Client: The target is the sulfurtransferase complex subunit TusB from Shewanella: MILHTIQTSPAKGNRLALCLRFMREQDSLLLLGDGINSLLSPQIKQQLSNTTLYLLQDDVNARGLANALMQYDMISYEDFVALTISHNKVINW

The starting nanobody, numbered sequentially along its chain, is: QVQLVESGGGLVQAGGSLRLSCVVSGSHFALYVIGWYRQAPGKQRELVAAIRNQSRTEYVDSVKGRFTISKDNAKKTVYLQMNSLKPEDTADYFCNLNFPGRPDLDVWGQGTQVTVSS

This is the structural model for those sequences.
């Protein structure tokens, strides 16, 4: 069970596409930093529709996207720490 | 310590609706896998529905299209909306919480009775 994290904007490469090819069903994906902006794309929203997806709350708030992304599960830093402990490995993309 | 409190059970006529609630105390609610199970007298406890996050839900075939599981992270609450109830749905309904990778975190509520009369 792997926790995948993406912190960079989709405009800076194909990291999300590579991540999704490597993810297994039991894995989790966390978007943080500029990675939050990925969800402004309808195509990326569709690609993530069957993924266990978390957003870091502070980074959503910092970008003013809380209302636009309210349908997603937002987590605290404390939750992030708990995720890293509960997964066997963390891959930062 | 994590605790679960179920509510919303009761007596309802066949074809009616009920909404069960499971309120979770403690931290990390957004990360938990939370499910509803039921047990009729003399039968084994069976999974009814489970939710890991907003896009990851599971249902037993007998309730698909009639029951909907959902969660509200702000209220730390999981709901089971039960529509088109049948006498066969009569059971004690239990909320369960687990955290993948933490087998020591497997918590049950006390249950809430649902009785569907014909």
């Amino acid at each position: 069970m792997i926790l995948h994290t993406i912190q960079t904007s989709p405009a800076k490469g194909n990291r999300l596409a590579l991540c999704l090819r490597f993810m297994r069903e039991q894995d989790s994906l966390l978007l943080l930093g500029d990675g939050i902006n990925s969800l402004l794309s309808p195509q990326i929203k569709q690609q993530l529709s069957n993924t266990t997806l978390y957003l870091l709350q502070d980074d959503v708030n910092a970008r003013g996207l809380a209302n636009a992304l309210m349908q997603y599960d937002m987590i605290s830093y404390e939750d992030f720490v708990a995720l890293t402990i509960s997964h066997n490995k963390v891959i930062n993309w | 310590q994590v605790q679960l409190v179920e509510s919303g059970g009761g007596l309802v006529q066949a074809g009616g609706s009920l909404r069960l609630s499971c309120v979770v105390s403690g931290s990390h609610f957004a990360l938990y896998v939370i499910g509803w199970y039921r047990q009729a007298p003399g039968k084994q406890r069976e999974l009814v529905a489970a939710i890991r996050n907003q896009s990851r839900t599971e249902y037993v075939d007998s309730v698909k299209g009639r029951f909907t599981i959902s969660k509200d992270n702000a209220k730390k609450t999981v709901y089971l909306q039960m529509n088109s109830l049948k006498p066969e749905d009569t059971a004690d309904y239990f909320c369960n919480l687990n955290f993948p990778g933490r087998p020591d975190l497997d918590v049950w509520g006390q249950g809430t009775q649902v009785t569907v009369s014909s």

Consultant: All structures and effects here come from predictions, and real binding may differ.

Client: Would the S55N and G101T variant hurt the binder's grip on the target?

Consultant: No, it is predicted to improve it greatly. In CDR2, S55 only grazes target S49 and T51, while the longer N55 hydrogen-bonds to the backbone of target Q71. In CDR3, T101 rests against target M1, which glycine hardly reaches. Binder N53 and Q54 gain hydrogen bonds to target D73 and the L48 backbone, respectively, though losses include binder R56's salt bridge to target E25. A better-seated CDR2 may explain the gain. This design becomes the running best.

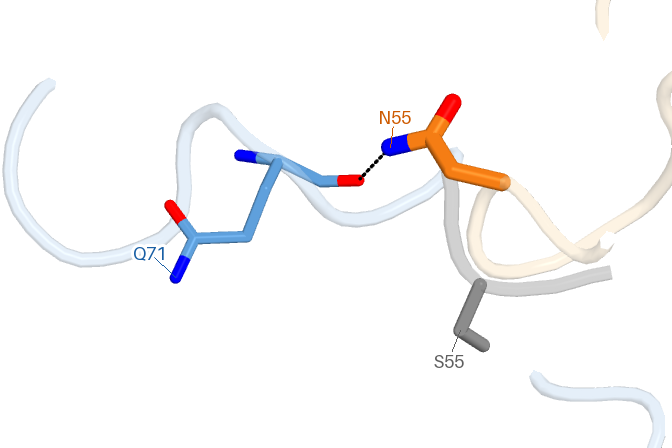
S55N near target Q71, with the old binder laid onto the new pose, the old side chain gray, the new one orange and target residues blue. In every panel, a dashed line is a polar contact in that particular model; the text follows the consensus of the predictions, so the two can differ.

Client: Would swapping the running best for the A30N and T101G variant improve our hit?

Consultant: Yes, a predicted improvement. In CDR1, A30 sits loosely by target Y54 and D73 to I75, whereas the N30 amide hydrogen-bonds to the target's M74 backbone. Binder R56 gains contacts with target N50 and T51. Restoring G101 gives up the packing on target M1, so that seems dispensable. The running best now carries A30N and S55N.

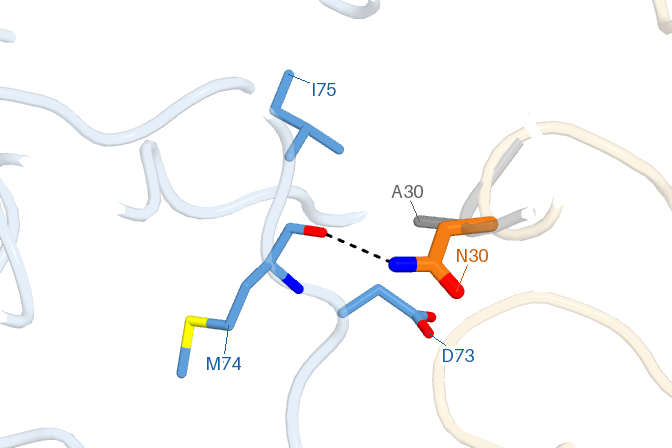
A30N beside target D73, M74 and I75.

Client: If N30E and F99R went in, would the complex be more or less stable?

Consultant: Far less stable, by prediction, with no reliable binding pose. Glutamate lacks the donor group N30 can offer the target's M74 backbone, and may be repelled by target D73. Arginine replaces the CDR3 ring lying against target S86. Either could be responsible.

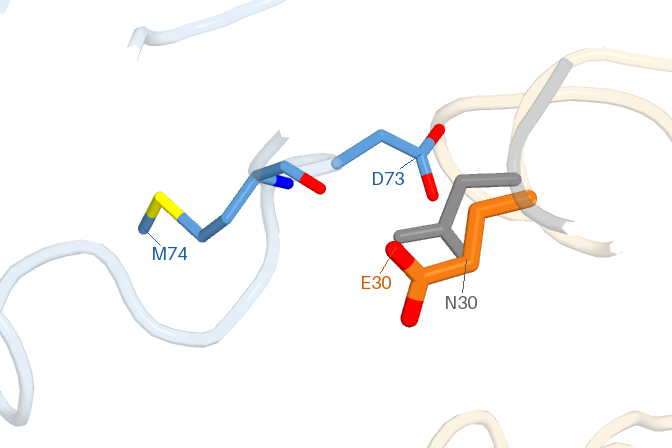
N30E near target D73 and M74, with the variant laid onto the earlier design's pose.

Client: Would N53Y with G101W weaken the grip?

Consultant: Yes, severely in the prediction, which settles on no clear pose. Binder N53 fits against target T52 and L53, hydrogen-bonding to the L53 backbone and D73. Tyrosine is probably too large to do the same, and tryptophan may crowd the spot by target M1.

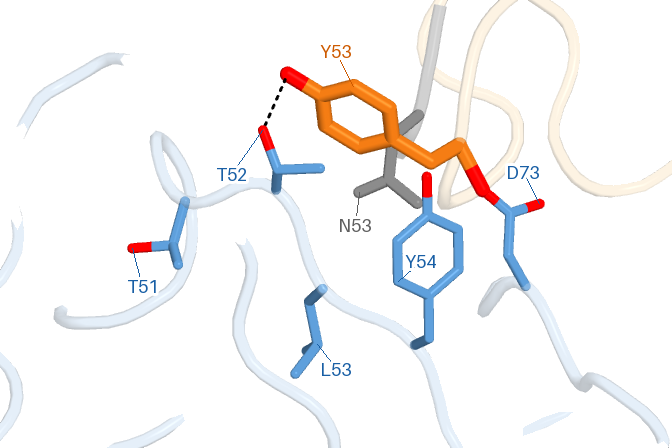
N53Y beside target T51 to Y54 and D73.

Client: Would a swap to Q54Y and R102I improve our hit?

Consultant: No, a large predicted setback, with the placement left uncertain. Binder Q54 hydrogen-bonds to the backbone of target L48 and T51 while nestling against S49, L53 and Y72. A rigid ring is unlikely to reproduce that fit. R102I also replaces the CDR3 side chain leaning on target S86.

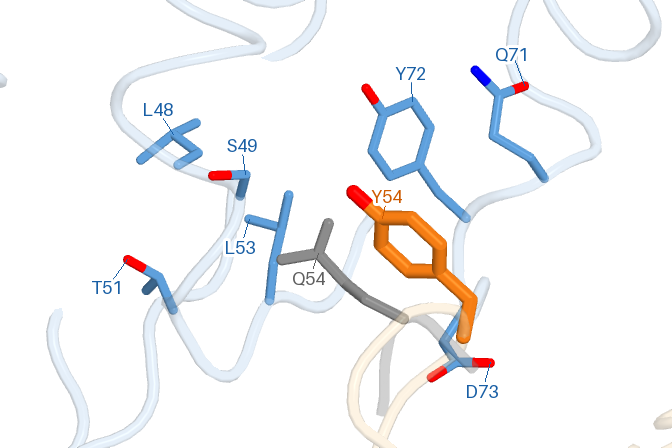
Q54Y among target L48, S49, T51, L53 and Q71 to D73.

Client: With H28F and R56S, is the complex more or less stable?

Consultant: Much less stable, as modelled, and no trustworthy pose emerges. Binder H28 lies against target E78 and A82 and hydrogen-bonds to D79, a bond phenylalanine cannot make. Serine is probably too short to replace R56's bonds to the backbone of target N50 and T51.

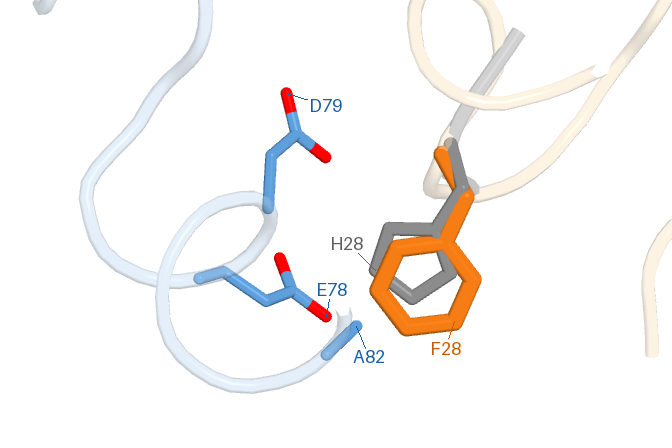
H28F by target E78, D79 and A82.

Client: Would the S27Y and R102G variant hurt binding?

Consultant: Yes, it is expected to weaken it greatly. Binder S27 just brushes target E78, and tyrosine finds no lasting contact. G102 loses most of arginine's contact with target S86, though binder F99 picks up target A82. These small changes don't explain so large a drop.

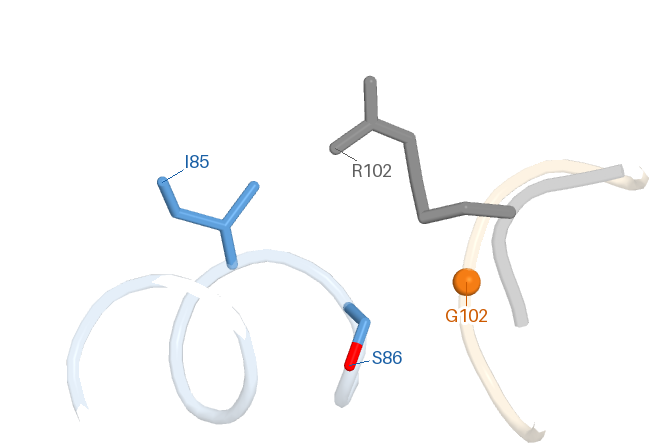
R102G near target I85 and S86.

Client: Would N53T and R56K improve on the running best?

Consultant: No, they are a major predicted setback, conservative as they look. Binder T53 touches target T52, Y54 and D73 but loses asparagine's hydrogen bonds. K56 bonds to target N50 without keeping arginine's hold on the N50 and T51 backbone. The exact reach and shape of these polar groups seem to matter.

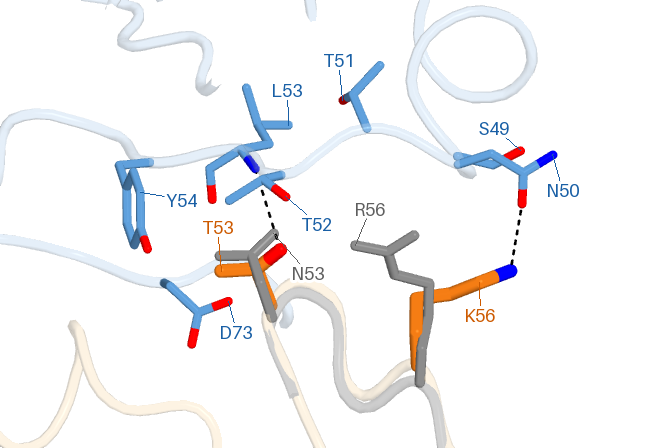
N53T and R56K along target S49 to Y54 and D73.

Client: If H28Y and F99Y went in, what would happen to stability?

Consultant: It is predicted to fall sharply. Binder Y28 still covers target E78, D79 and A82, but the hydrogen bond to D79 goes, as does binder R56's to target T51. New bonds from binder Y99 to the target's A82 backbone and from binder S27 to target E78 apparently don't compensate.

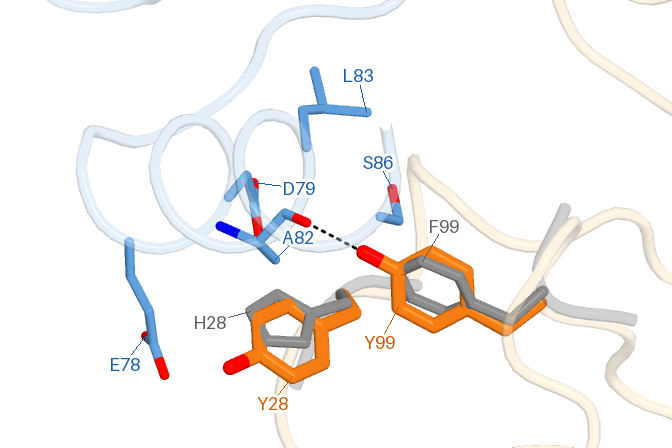
H28Y and F99Y by target E78, D79, A82, L83 and S86.

Client: Would S27A with R56D loosen the binder's hold?

Consultant: Yes, greatly, according to a prediction that yields no dependable pose. S27 contributes little direct contact, so R56D is the likelier cause, though it isn't isolated. Short, negative aspartate cannot donate hydrogen bonds to the target's N50 and T51 backbone as arginine can.

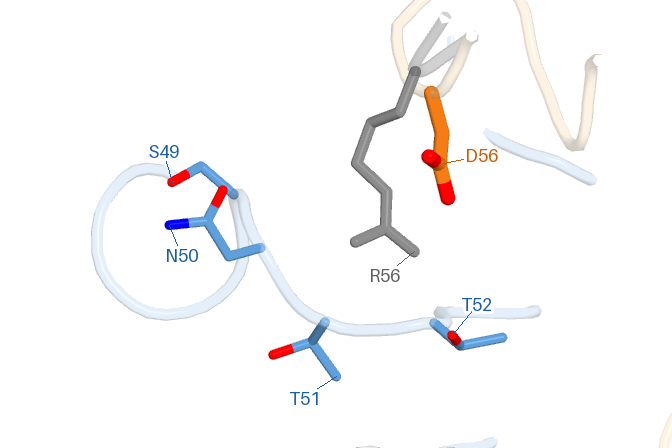
R56D beside target S49 to T52.

Client: Would switching to N30S and Q54A give us a better hit?

Consultant: No, a large computed setback. Binder S30 loses the bond to target M74 and merely skims Y54. A54 keeps its main-chain bond to target D73, which needs no side chain, but loses glutamine's packing and its bonds to target L48 and T51. Both replacements look too short.

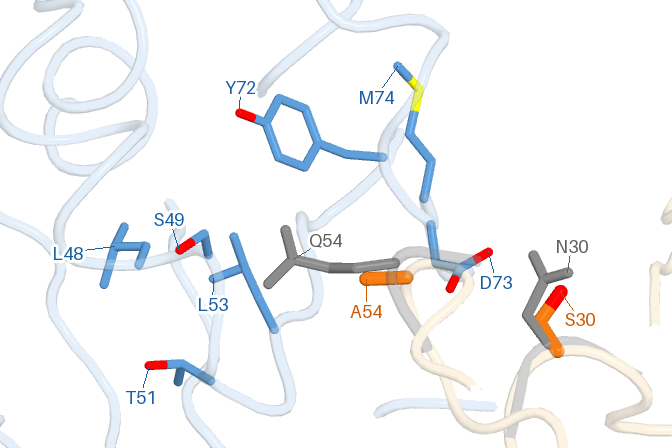
Q54A and N30S near target L48, S49, T51, L53 and Y72 to M74.

Client: Would N30G and L31P make the complex more or less stable?

Consultant: Less stable, in the prediction. Binder G30 still bonds to target M74, now backbone to backbone. But P31 sits on target I75 and D79, giving up leucine's hydrophobic contact with Y54 and L83. The binder seems to shift: its framework N73 gains bonds to the target backbone, while its R56 loses those to target N50 and T51.

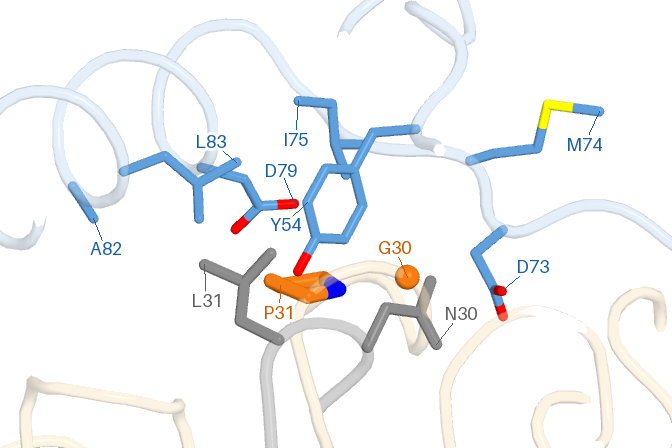
L31P and N30G by target Y54, D73 to I75, D79, A82 and L83.

Client: Would the L31R and F99P variant hurt the grip?

Consultant: Yes, the predicted loss is large, with no convincing pose. Arginine might seem suited to target D79, but it also brings a charge to the greasy Y54 and L83 patch that leucine covers. Proline removes the aromatic contact with target S86 and may reshape CDR3.

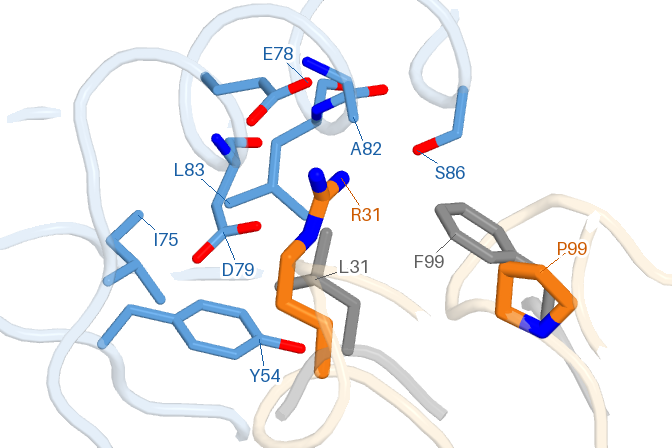
L31R and F99P near target Y54, I75, E78, D79, A82, L83 and S86, with the variant laid onto the earlier design's pose.

Client: Would trading the running best for S27G and G101D improve our hit?

Consultant: No, a large setback is expected. Binder G27 loses serine's faint touch on target E78. D101 gains contact with target M1, but binder R102 leaves target S86 and binder R56 loses its bond to target T51. Losing glycine's flexibility alone is a poor explanation, since an earlier running best carries T101.

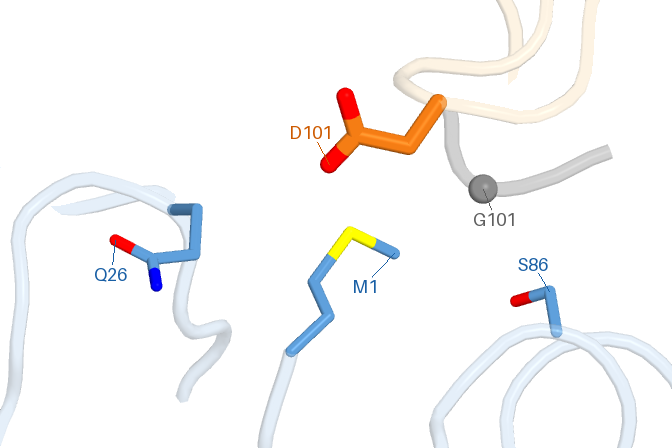
G101D near target M1, Q26 and S86.

Client: With V33T and N53T, would the complex be more or less stable?

Consultant: Less stable, as computed. Neither valine nor threonine at binder position 33 makes steady contact with the target. T53 rests on target Y54 and D73, again without asparagine's bonds to the L53 backbone and D73. That points to N53T, although V33T could act indirectly.

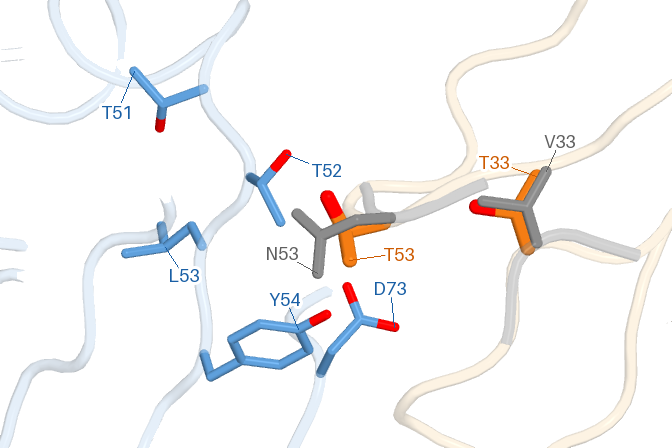
N53T and V33T, with target T51 to Y54 and D73.

Client: Would S27R with N53E weaken binding?

Consultant: Yes, heavily in the prediction, which finds no reliable pose. Glutamate puts a negative charge where binder N53 bonds to target D73, so repulsion is plausible. Any attraction between binder R27 and target E78 fails to rescue the design.

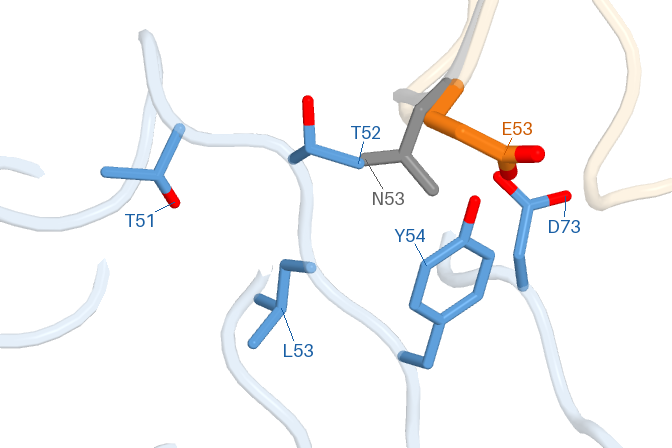
N53E beside target T51 to Y54 and D73, with the variant laid onto the earlier design's pose.

Client: Would the L31N and P100R variant be a better hit?

Consultant: No, it is a major modelled setback, with the binding pose unresolved. Asparagine is close to leucine in size but polar, so it probably suits target Y54 and L83 poorly. Binder P100 hardly meets target M1 and S86, though replacing it could alter the loop's shape.

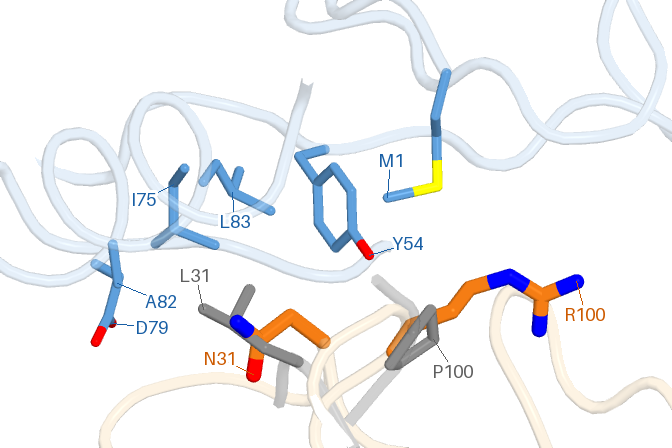
L31N and P100R near target M1, Y54, I75, D79, A82 and L83.

Client: If N53G and P103D went in, would stability rise or fall?

Consultant: It is predicted to fall steeply, with no firm placement. Glycine removes the side chain that fits between the target's T52 to L53 strand and D73. Binder P103 has no steady target contact, so any effect there is probably through CDR3's conformation.

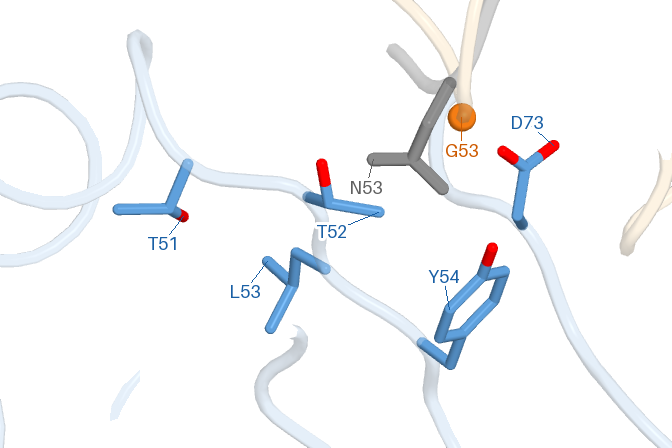
N53G beside target T51 to Y54 and D73.

Client: Would R56W and R102Y hurt the grip?

Consultant: Yes, a large weakening is predicted. Binder W56 lies against target E25, N50 and T51 but lacks arginine's backbone bonds, and Y102 contacts target I85 instead of S86. Binder N55 takes up bonds to target L48 and T51, while binder Q54 loses L48 and S49. The added aromatic surface seemingly cannot make up for a rearranged CDR2.

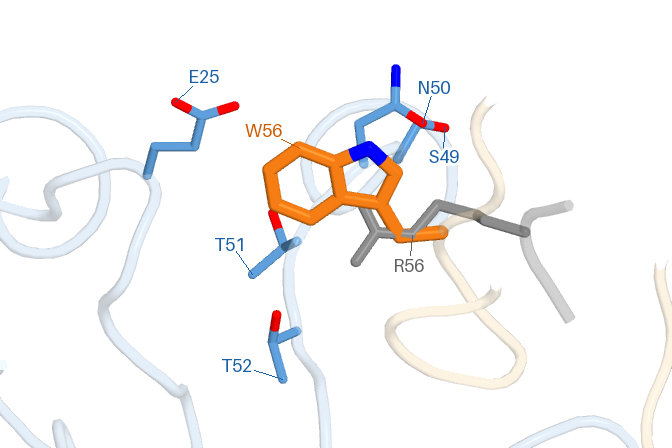
R56W by target E25 and S49 to T52.

Client: Which design is best overall?

Consultant: The one with A30N and S55N, predicted to bind far better than the start, with a confidently modelled interface. Neither mutation is tested alone, and N55's bond to target Q71 is not among the final contacts, so its role may be indirect. The sequence is: QVQLVESGGGLVQAGGSLRLSCVVSGSHFNLYVIGWYRQAPGKQRELVAAIRNQNRTEYVDSVKGRFTISKDNAKKTVYLQMNSLKPEDTADYFCNLNFPGRPDLDVWGQGTQVTVSS

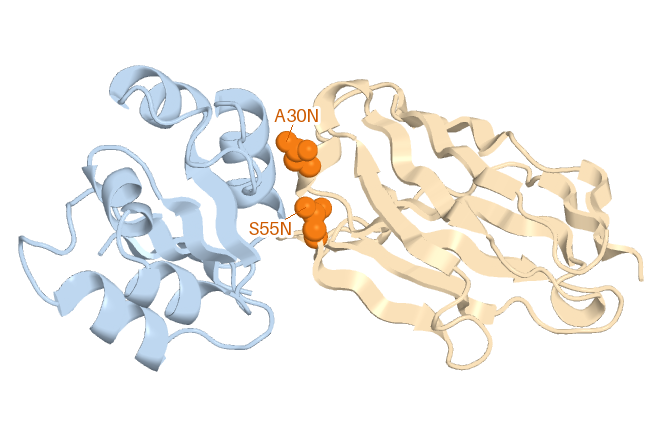
The whole final complex, with the target pale blue, the binder pale orange and side chains that differ from the start as orange spheres.

Client: So what does this target want from a binder?

Consultant: The predictions favor polar side chains that reach its exposed backbone. In binder CDR2, that means N53 for target L53 and D73, Q54 for L48 and T51, and R56 for N50 and T51. Framework K71 adds a salt bridge to target D73. In CDR1, they favor N30 for the target's M74 backbone, H28 for a hydrogen bond to D79, and hydrophobic L31 on Y54 and L83. CDR3 contributes more lightly, with F99 and R102 against target S86.

They disfavor shortening the CDR2 bonding side chains or making them aromatic, placing acidic residues near target D73, and putting polar residues or proline at binder position 31. Because the mutations come in pairs, each of these preferences remains an inference.